Scientist: How does our starting antibody Fv sit on its target, DNA-directed RNA polymerase subunit epsilon from Gemella?

Target sequence: MPVFKVFYQANNKEIPVRENTEVLYVEANNTPEVVKYVEDKNYNLEFVQELSEQYLKFEKESVNFKLEKING

Starting design: VH: EVQLLESGGGLVQPGGSLRLSCAASGFTFSRYDMNWVRQAPGKGLEWVSSIEPFGGATYYADSLKGRFTISRDNSKNTLYLQMNSLRAEDTAVYYCARQEDLSLDIWGQGTLVTVSS VL: QSVLTQPPSASGTPGQRVTISCTGTSSNIGIGNVVSWYQQLPGTAPKLLIYGNNRRPSGVPNRFSGSKSGTSASLAISGLRSEDFADYYCGTLVSNPISVVFGGGTRLEIK

This is the structural model for those sequences.
Amino acid sequence: MPVFKVFYQANNKEIPVRENTEVLYVEANNTPEVVKYVEDKNYNLEFVQELSEQYLKFEKESVNFKLEKING
Amino acid sequence: EVQLLESGGGLVQPGGSLRLSCAASGFTFSRYDMNWVRQAPGKGLEWVSSIEPFGGATYYADSLKGRFTISRDNSKNTLYLQMNSLRAEDTAVYYCARQEDLSLDIWGQGTLVTVSS
Amino acid sequence: QSVLTQPPSASGTPGQRVTISCTGTSSNIGIGNVVSWYQQLPGTAPKLLIYGNNRRPSGVPNRFSGSKSGTSASLAISGLRSEDFADYYCGTLVSNPISVVFGGGTRLEIK
């Protein structure tokens, strides 16, 4: 199942637009599922990137890597 | 200081080939998506190609039709563009650019490629 | 690839405010896209001016600001100065497949 890197801002309506971009990783079937998941969290979505296997392997070695599942 | 330095431009005849290089310094090169962007004389910016960190996937503008190949050598902190079957419309200044925060945050000064008989 | 539309030129007088528009579609300036702006002074390489729709890199004066609404984006420059004479490009990173798309550029003249 593909893994997507999601770039977003959490404070979409409460704070001036100077917030840093945040990243989350989600396992999903396709990009529309990811977009809905992010929108249901009320995040400002900035970009969705399906990760290649090599890129995912590198990201998994990150200190703060955490994989989310849409149904979990 | 973060820097990108392009080289390898020059005059080449139509149908010829040229290899551009971009030397990176001041940052961990292998961790960044890298891009080539070109600008024909008097014209706007045109994205050419990008490559993922660690030599992952490559992406190309449709207009290139497989004539160009992007690559990187992370041990030499160098980005490359192999250009084959060159045409007059490929005449441009070619910039390399680092990608961060969904934007091209650091640019080189460019190298001129002229394709002319 | 998608096309971003900018006016070919804009002008203002010193001290005034000018805006430069960038119009796209839902596939390049929509949900899941952010807009960046680049300044290109005569004879120089482009320089990142705005990223993430409205953020400024270190060293960019706060008189430059960006915004995005719907499928359009805007660069605003307040307190115009003669050194703002340049070409300005909007750009987006697009997925599926990955690509970068630029607007046609806007030449800003200071009268």
């Amino acid at each position: 199942m593909p893994v997507f890197k999601v770039f977003y801002q959490a404070n979409n309506k409460e704070i001036p637009v100077r917030e840093n971009t945040e990243v989350l990783y989600v396992e999903a079937n396709n990009t529309p599922e990811v977009v809905k998941y992010v929108e249901d969290k009320n995040y400002n979505l900035e970009f969705v990137q399906e990760l290649s296997e090599q890129y995912l392997k590198f990201e998994k070695e990150s200190v703060n890597f955490k994989l989310e599942k849409i149904n979990g | 200081e973060v820097q990108l330095l392009e080289s390898g431009g020059g005059l080449v005849q139509p149908g010829g080939s040229l290899r551009l290089s971009c030397a990176a310094s001041g940052f961990t090169f292998s961790r960044y998506d890298m891009n080539w962007v070109r600008q024909a004389p008097g014209k706007g910016l045109e994205w050419v190609s990008s490559i993922e960190p660690f030599g992952g996937a490559t992406y190309y503008a449709d207009s290139l039709k497989g004539r160009f190949t992007i690559s990187r050598d992370n041990s030499k902190n160098t980005l490359y563009l192999q250009m084959n079957s060159l045409r007059a419309e490929d005449t441009a200044v070619y910039y390399c650019a680092r990608q961060e925060d969904l934007s091209l945050d650091i640019w080189g000064q460019g190298t001129l490629v002229t394709v002319s008989s | 690839q998608s096309v971003l539309t900018q006016p070919p030129s804009a002008s203002g007088t010193p001290g005034q405010r000018v805006t430069i528009s960038c119009t796209g579609t839902s596939s390049n300036i929509g949900i899941g896209n952010v807009v960046s702006w680049y300044q290109q002074l005569p004879g120089t390489a482009p320089k990142l001016l705005i990223y993430g729709n409205n953020r400024r890199p270190s060293g960019v004066p706060n008189r430059f600001s960006g915004s995005k609404s719907g499928t359009s984006a805007s660069l605003a420059i307040s307190g115009l100065r003669s050194e703002d004479f340049a070409d300005y490009y909007c750009g987006t990173l697009v997925s599926n497949p990955i690509s970068v798309v630029f607007g046609g550029g806007t030449r800003l003249e200071i009268k």

Colleague: The structures are computer models, and every effect on binding is predicted from them rather than measured. HC and LC mark the antibody's heavy and light chains, each numbered sequentially.

HC Leu102 and LC Leu93, Ser95 and Ile98 gather around Phe47 on a target strand. Its neighbour, target Glu46, meets HC Leu102 and LC Asn33, Val34 and Arg55. HC Arg31, Glu52, Pro53 and Phe54 lie along the target helix bearing Tyr55 and Phe58.

Scientist: What happens in the first step, HC p.Leu102Ile + LC p.Ser95Thr?

Colleague: HC Leu102 rests against target Phe7, Glu46 and Phe47, and LC Ser95 also touches Phe47. Predicted binding is greatly reduced. The variant cannot be placed reliably. Both substitutions add a branch near the backbone, which may fit badly, but their effects cannot be separated here.

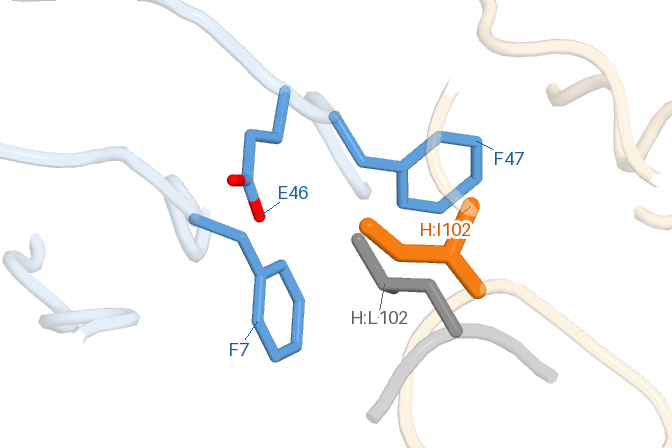
HC p.Leu102Ile near target Phe7, Glu46 and Phe47, with the old side chain gray, the new one orange and target residues blue. Each close-up shows one of several predicted models, with close polar atoms joined by dashes; the discussion ignores those that don't recur across predictions.

Scientist: And HC p.Arg31Lys?

Colleague: The arginine lies against target Phe58. Predicted binding is essentially unchanged, so the starting design remains the current lead. Lysine keeps that contact, probably because it has a similar long, flexible stem. The HC Phe54 backbone gains a hydrogen bond to target Gln54, while LC Arg55 loses one to the backbone of target Glu19.

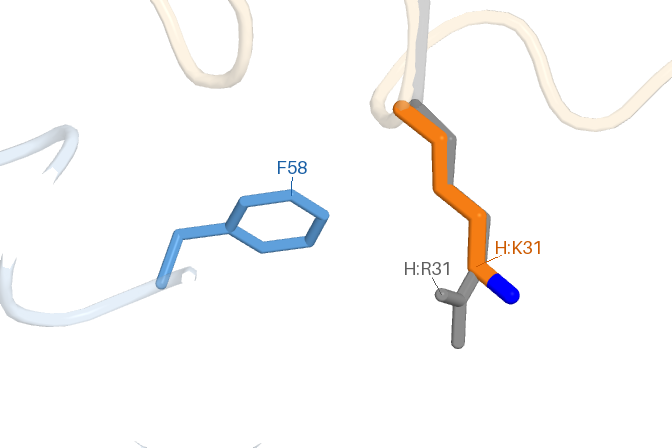
HC p.Arg31Lys beside target Phe58.

Scientist: What about LC p.Leu93Ser?

Colleague: This leucine sits against target Phe47. The variant is a much poorer predicted binder. Its placement is uncertain, but small, polar serine probably cannot replace the hydrophobic surface that leucine offers the ring.

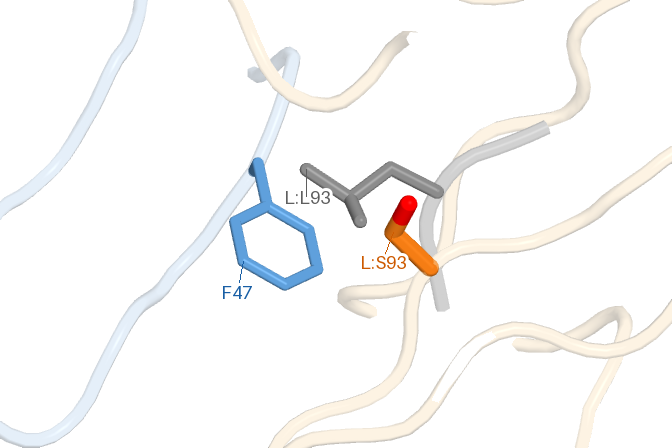
LC p.Leu93Ser beside target Phe47.

Scientist: How does HC p.Phe54Asp fare?

Colleague: HC Phe54 meets another aromatic residue, Phe58 on the target helix. Predicted binding is reduced. No dependable arrangement emerges, though exchanging a ring for a short, charged group plausibly sacrifices nonpolar contact.

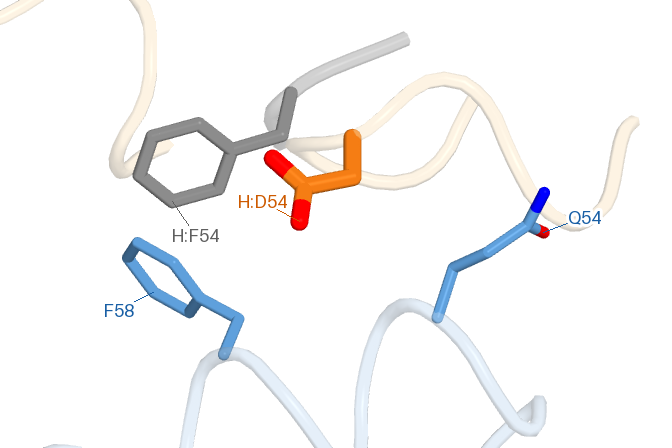
HC p.Phe54Asp with target Gln54 and Phe58.

Scientist: What comes of HC p.Pro53Met + LC p.Arg56Tyr?

Colleague: HC Pro53 leans on target Tyr55, while LC Arg56 has no consistent target contact. The pair gives a poorer predicted binder, and the new contacts are unresolved. Proline's rigid ring may help shape its loop, but either substitution could be responsible.

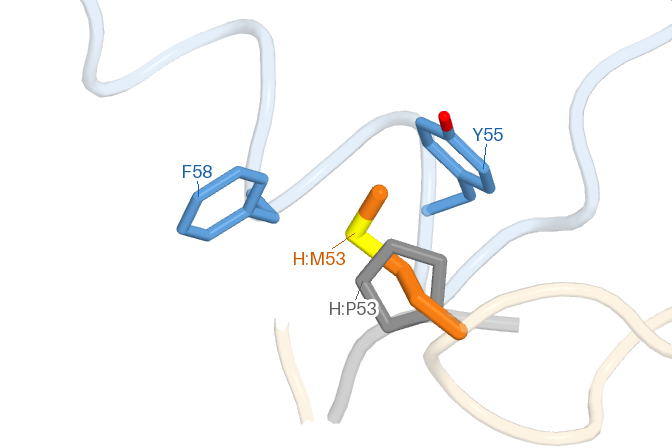
HC p.Pro53Met near target Tyr55 and Phe58.

Scientist: And LC p.Arg55Phe + LC p.Ser95Phe?

Colleague: LC Arg55 forms a salt bridge with target Glu46 and hydrogen bonds with target Thr21 and the Glu19 backbone. LC Ser95 touches target Phe47. Predicted binding is sharply reduced, with no trustworthy placement. Phenylalanine cannot supply arginine's charge or hydrogen bonds, and a ring at LC 95 might cause crowding as well.

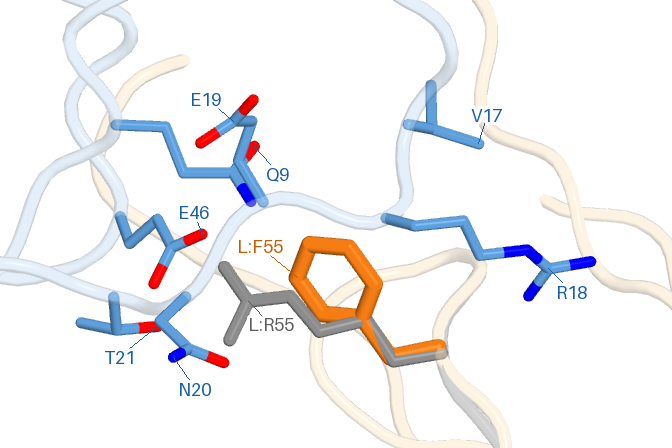
LC p.Arg55Phe laid onto the earlier design's pose, near target residues including Glu19, Thr21 and Glu46.

Scientist: What does LC p.Val34Leu + LC p.Val94Thr do?

Colleague: LC Val34 rests on target Glu46, and LC Val94 only grazes target Phe47. This is a far poorer predicted binder. With its geometry unsettled, I can only suggest that leucine is too long for the space or that polar threonine disturbs its own loop.

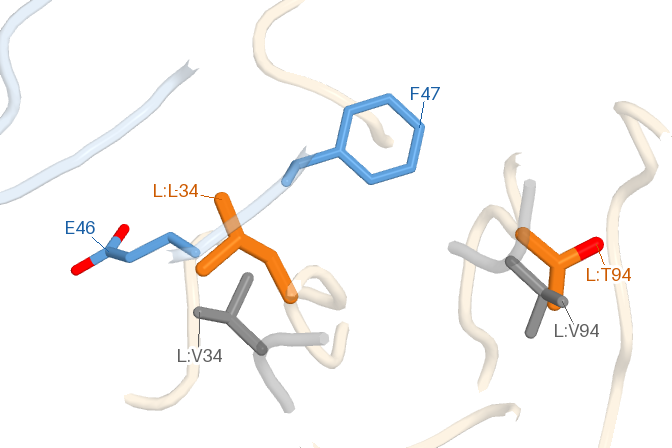
LC p.Val34Leu + LC p.Val94Thr with target Glu46 and Phe47.

Scientist: How about HC p.Pro53Arg + HC p.Phe54Arg?

Colleague: The original residues cover target Tyr55 and Phe58, respectively. Predicted binding is greatly reduced. Where the arginines settle is unclear, but adjacent flexible, positively charged side chains may be a poor replacement for compact rings against this aromatic patch.

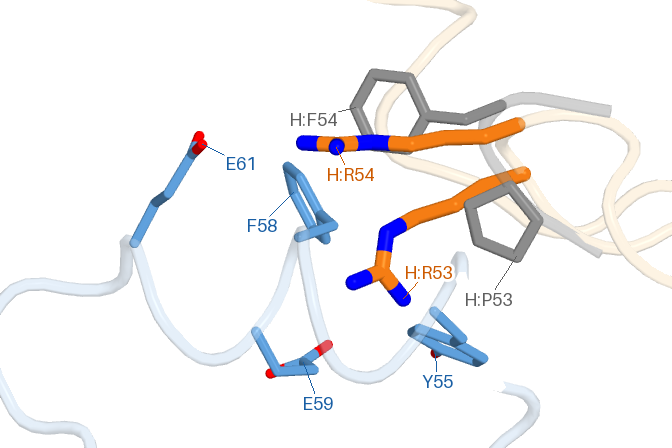
HC p.Pro53Arg + HC p.Phe54Arg laid onto the earlier design's pose, with target Tyr55, Phe58, Glu59 and Glu61.

Scientist: And the step with HC p.Pro53Leu + HC p.Gly56Trp?

Colleague: The proline contacts target Tyr55, and the glycine just brushes target Gln54. The result is a poorer predicted binder with no well-defined position on the target. Replacing proline and glycine may alter the loop's shape, and tryptophan may lack room. Neither effect is isolated.

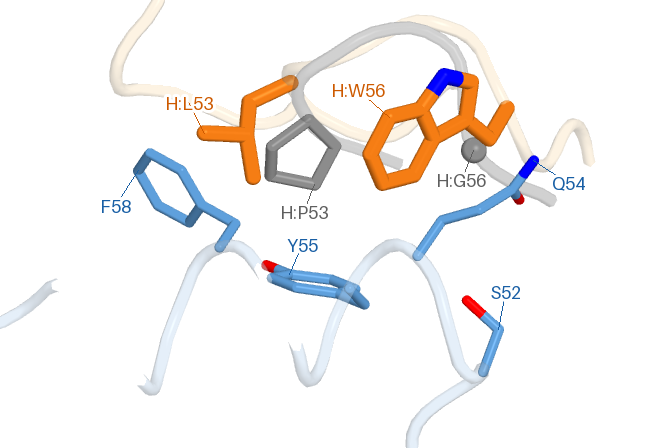
HC p.Pro53Leu + HC p.Gly56Trp near target Ser52, Gln54, Tyr55 and Phe58.

Scientist: What follows from LC p.Arg56Leu + LC p.Leu93Arg?

Colleague: LC Arg56 has no regular partner on the target, whereas LC Leu93 meets target Phe47. Predicted binding is strongly reduced. The new contacts cannot be read reliably. Losing the leucine could suffice, as the serine variant suggests, though the other substitution may contribute.

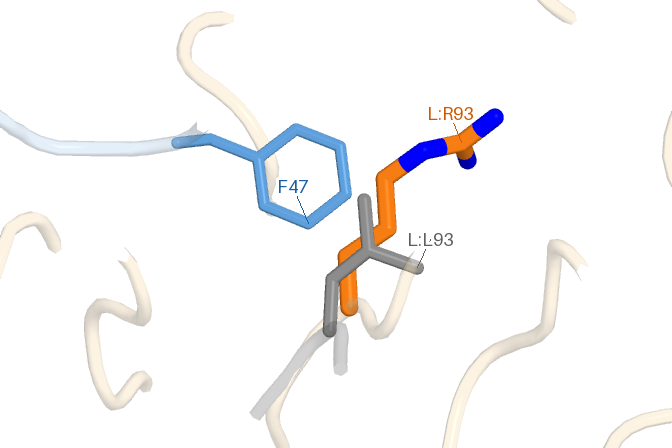
LC p.Leu93Arg beside target Phe47.

Scientist: And LC p.Pro57Ser + LC p.Leu93Gln?

Colleague: LC Pro57 makes no lasting target contact, and LC Leu93 again starts against target Phe47. The variant is a much poorer predicted binder, and its placement is doubtful. Glutamine is roughly leucine's size but polar, so bulk alone may not satisfy the ring. The proline substitution clouds that inference.

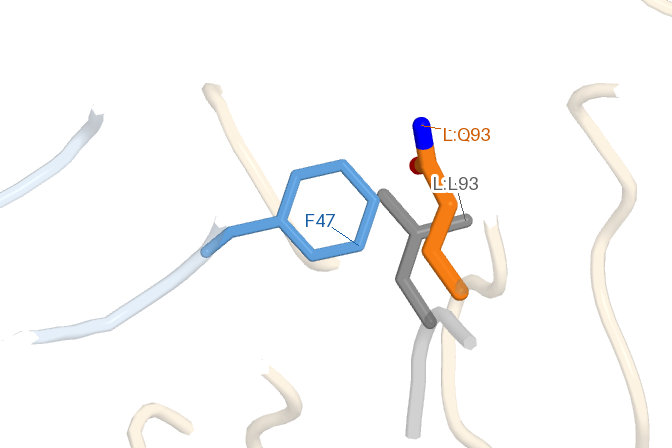
LC p.Leu93Gln beside target Phe47.

Scientist: What happens with HC p.Tyr59Val + HC p.Gln99Ile?

Colleague: Neither original residue touches the target consistently. Predicted binding is improved, and this design becomes the current lead, carrying both substitutions forward. The new residues also lack steady target contacts. Elsewhere, HC Asp33 gains a hydrogen bond to target Tyr55, LC Ser95 gains one to the backbone of target Val48, and LC Ile98 reaches target Gln49. The effect may be an indirect adjustment of the binding loops, and neither substitution can be credited alone.

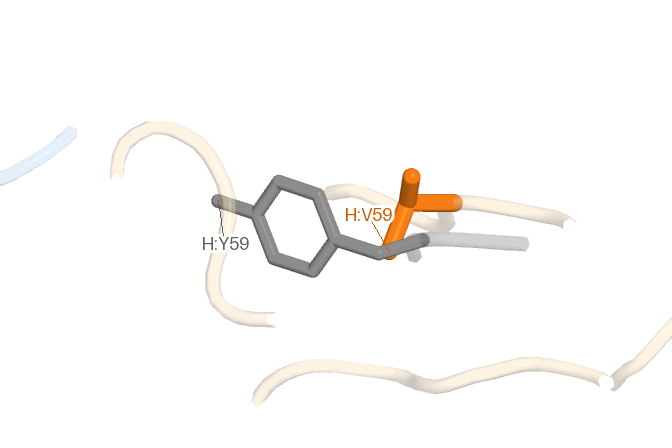
HC p.Tyr59Val, with no target residue close enough to be drawn.

Scientist: From that design, what does LC p.Val34Gly do?

Colleague: The valine lies against target Glu46. Compared with the current lead, predicted binding is greatly reduced. No clear bound arrangement appears. Glycine removes the side chain and may loosen the loop. Together with the earlier pair containing leucine here, this suggests that valine's size suits the site.

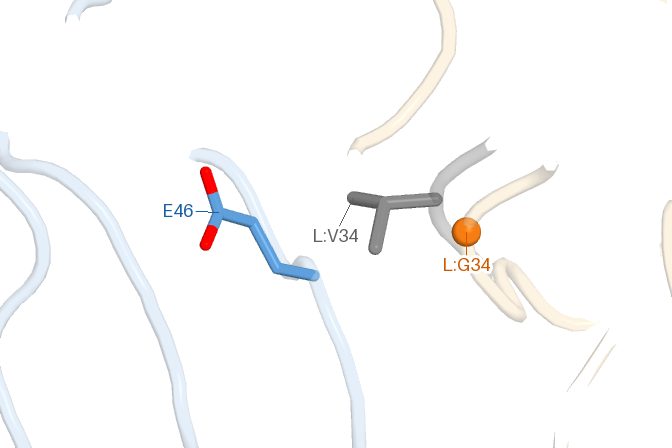
LC p.Val34Gly beside target Glu46.

Scientist: How does LC p.Ile31Leu + LC p.Ile98Thr fare?

Colleague: LC Ile31 skims target Val35, Glu39 and Leu45, while LC Ile98 contacts target Phe47 and Gln49. This is a better predicted binder, so both substitutions join the current lead.

LC Leu31 now settles against target Val35, and LC Thr98 keeps only the Phe47 contact. HC Asp33 also nestles against target Tyr55. The backbone hydrogen bond with target Glu46 passes from LC Asn33 to LC Val34, and LC Ser95 loses its contact with target Phe47. Leucine's shape may fit the target helix better, but the gain belongs to the pair.

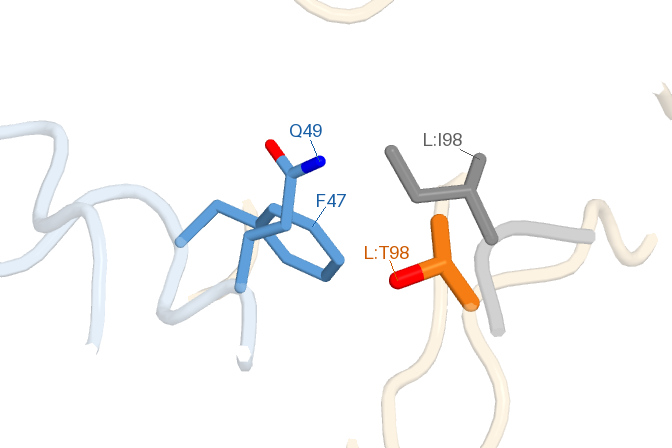
LC p.Ile98Thr with target Phe47 and Gln49.

Scientist: What about HC p.Asp33Asn + LC p.Leu93Val?

Colleague: HC Asp33 both touches and hydrogen bonds to target Tyr55, and LC Leu93 adjoins target Phe47. Predicted binding is sharply reduced, leaving the interface uncertain. Valine is hydrophobic but may be too short, while neutral asparagine may be a weaker partner for tyrosine. Either or both could matter.

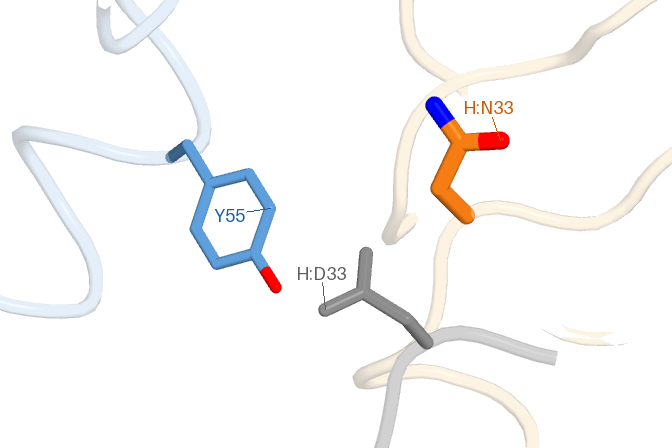
HC p.Asp33Asn beside target Tyr55.

Scientist: And HC p.Leu102Ile by itself?

Colleague: The leucine still lies among target Phe7, Glu46 and Phe47. The substitution makes a far poorer predicted binder, which cannot be positioned with confidence. Isoleucine matches leucine in size and hydrophobicity, so its branching is the likely problem. It could also account for the first step's result, although that involves a different background.

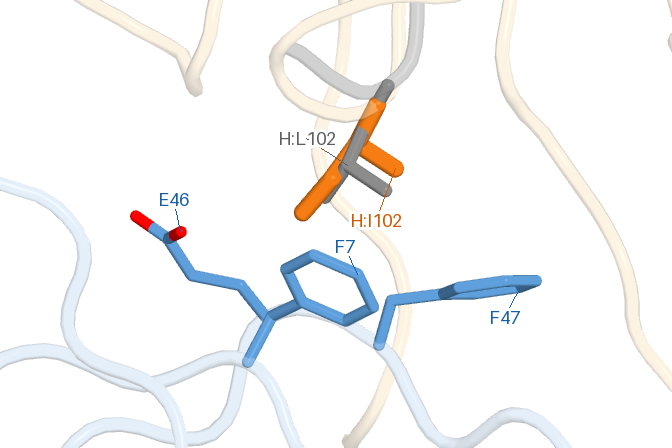
HC p.Leu102Ile among target Phe7, Glu46 and Phe47.

Scientist: What does LC p.Asn96Asp do?

Colleague: In the current lead, this asparagine hydrogen bonds to target Thr31. Predicted binding is improved, and the substitution is kept. Aspartate retains the bond and may accept it more strongly, but it also puts a negative charge near target Glu50, which should be unfavourable. The contacts do not fully explain the gain.

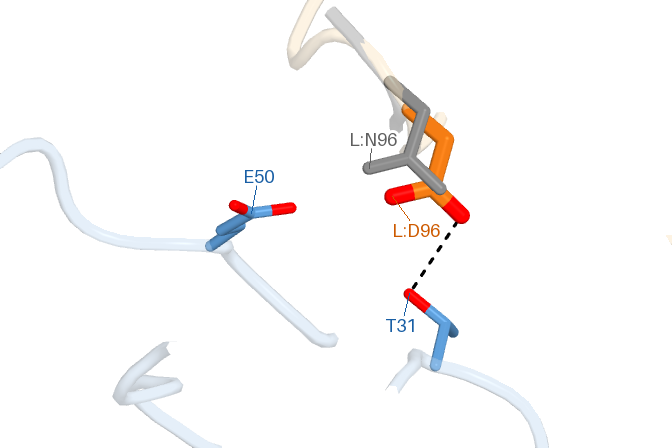
LC p.Asn96Asp with target Thr31 and Glu50.

Scientist: Which design is best overall?

Colleague: It is the one carrying HC p.Tyr59Val + HC p.Gln99Ile + LC p.Ile31Leu + LC p.Asn96Asp + LC p.Ile98Thr. It is a far better predicted binder than the start, with moderate confidence in its modelled interface.

Final design: VH: EVQLLESGGGLVQPGGSLRLSCAASGFTFSRYDMNWVRQAPGKGLEWVSSIEPFGGATVYADSLKGRFTISRDNSKNTLYLQMNSLRAEDTAVYYCARIEDLSLDIWGQGTLVTVSS VL: QSVLTQPPSASGTPGQRVTISCTGTSSNIGLGNVVSWYQQLPGTAPKLLIYGNNRRPSGVPNRFSGSKSGTSASLAISGLRSEDFADYYCGTLVSDPTSVVFGGGTRLEIK

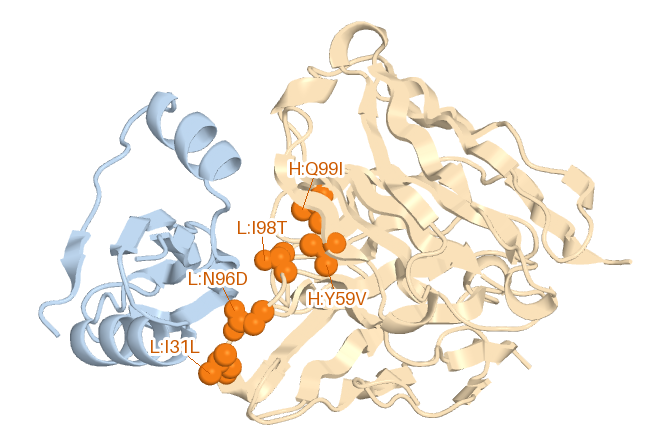
The whole final complex, with the target pale blue, the binder pale orange and side chains that differ from the start as orange spheres.

Scientist: So what does this target want from a binder?

Colleague: The predictions favor closely fitted hydrophobic side chains around target Glu46 and Phe47: leucine at HC 102 and LC 93, and valine at LC 34. Single substitutions support each of these. LC Arg55 supplies a positive partner for target Glu46, though its evidence comes from a paired step. Along the helix bearing target Tyr55 and Phe58, they favor phenylalanine at HC 54 and, less certainly, proline at HC 53 and aspartate at HC 33. Arginine or lysine serves at HC 31.

Around that core, the predictions favor aspartate at LC 96, LC Leu31 together with LC Thr98, and HC Val59 together with HC Ile99, a pair that seems to act indirectly. They argue against putting polar or charged groups in place of LC Leu93 or HC Phe54, stripping the side chain from LC Val34, or assuming that a hydrophobic residue of equal size will fit in place of HC Leu102.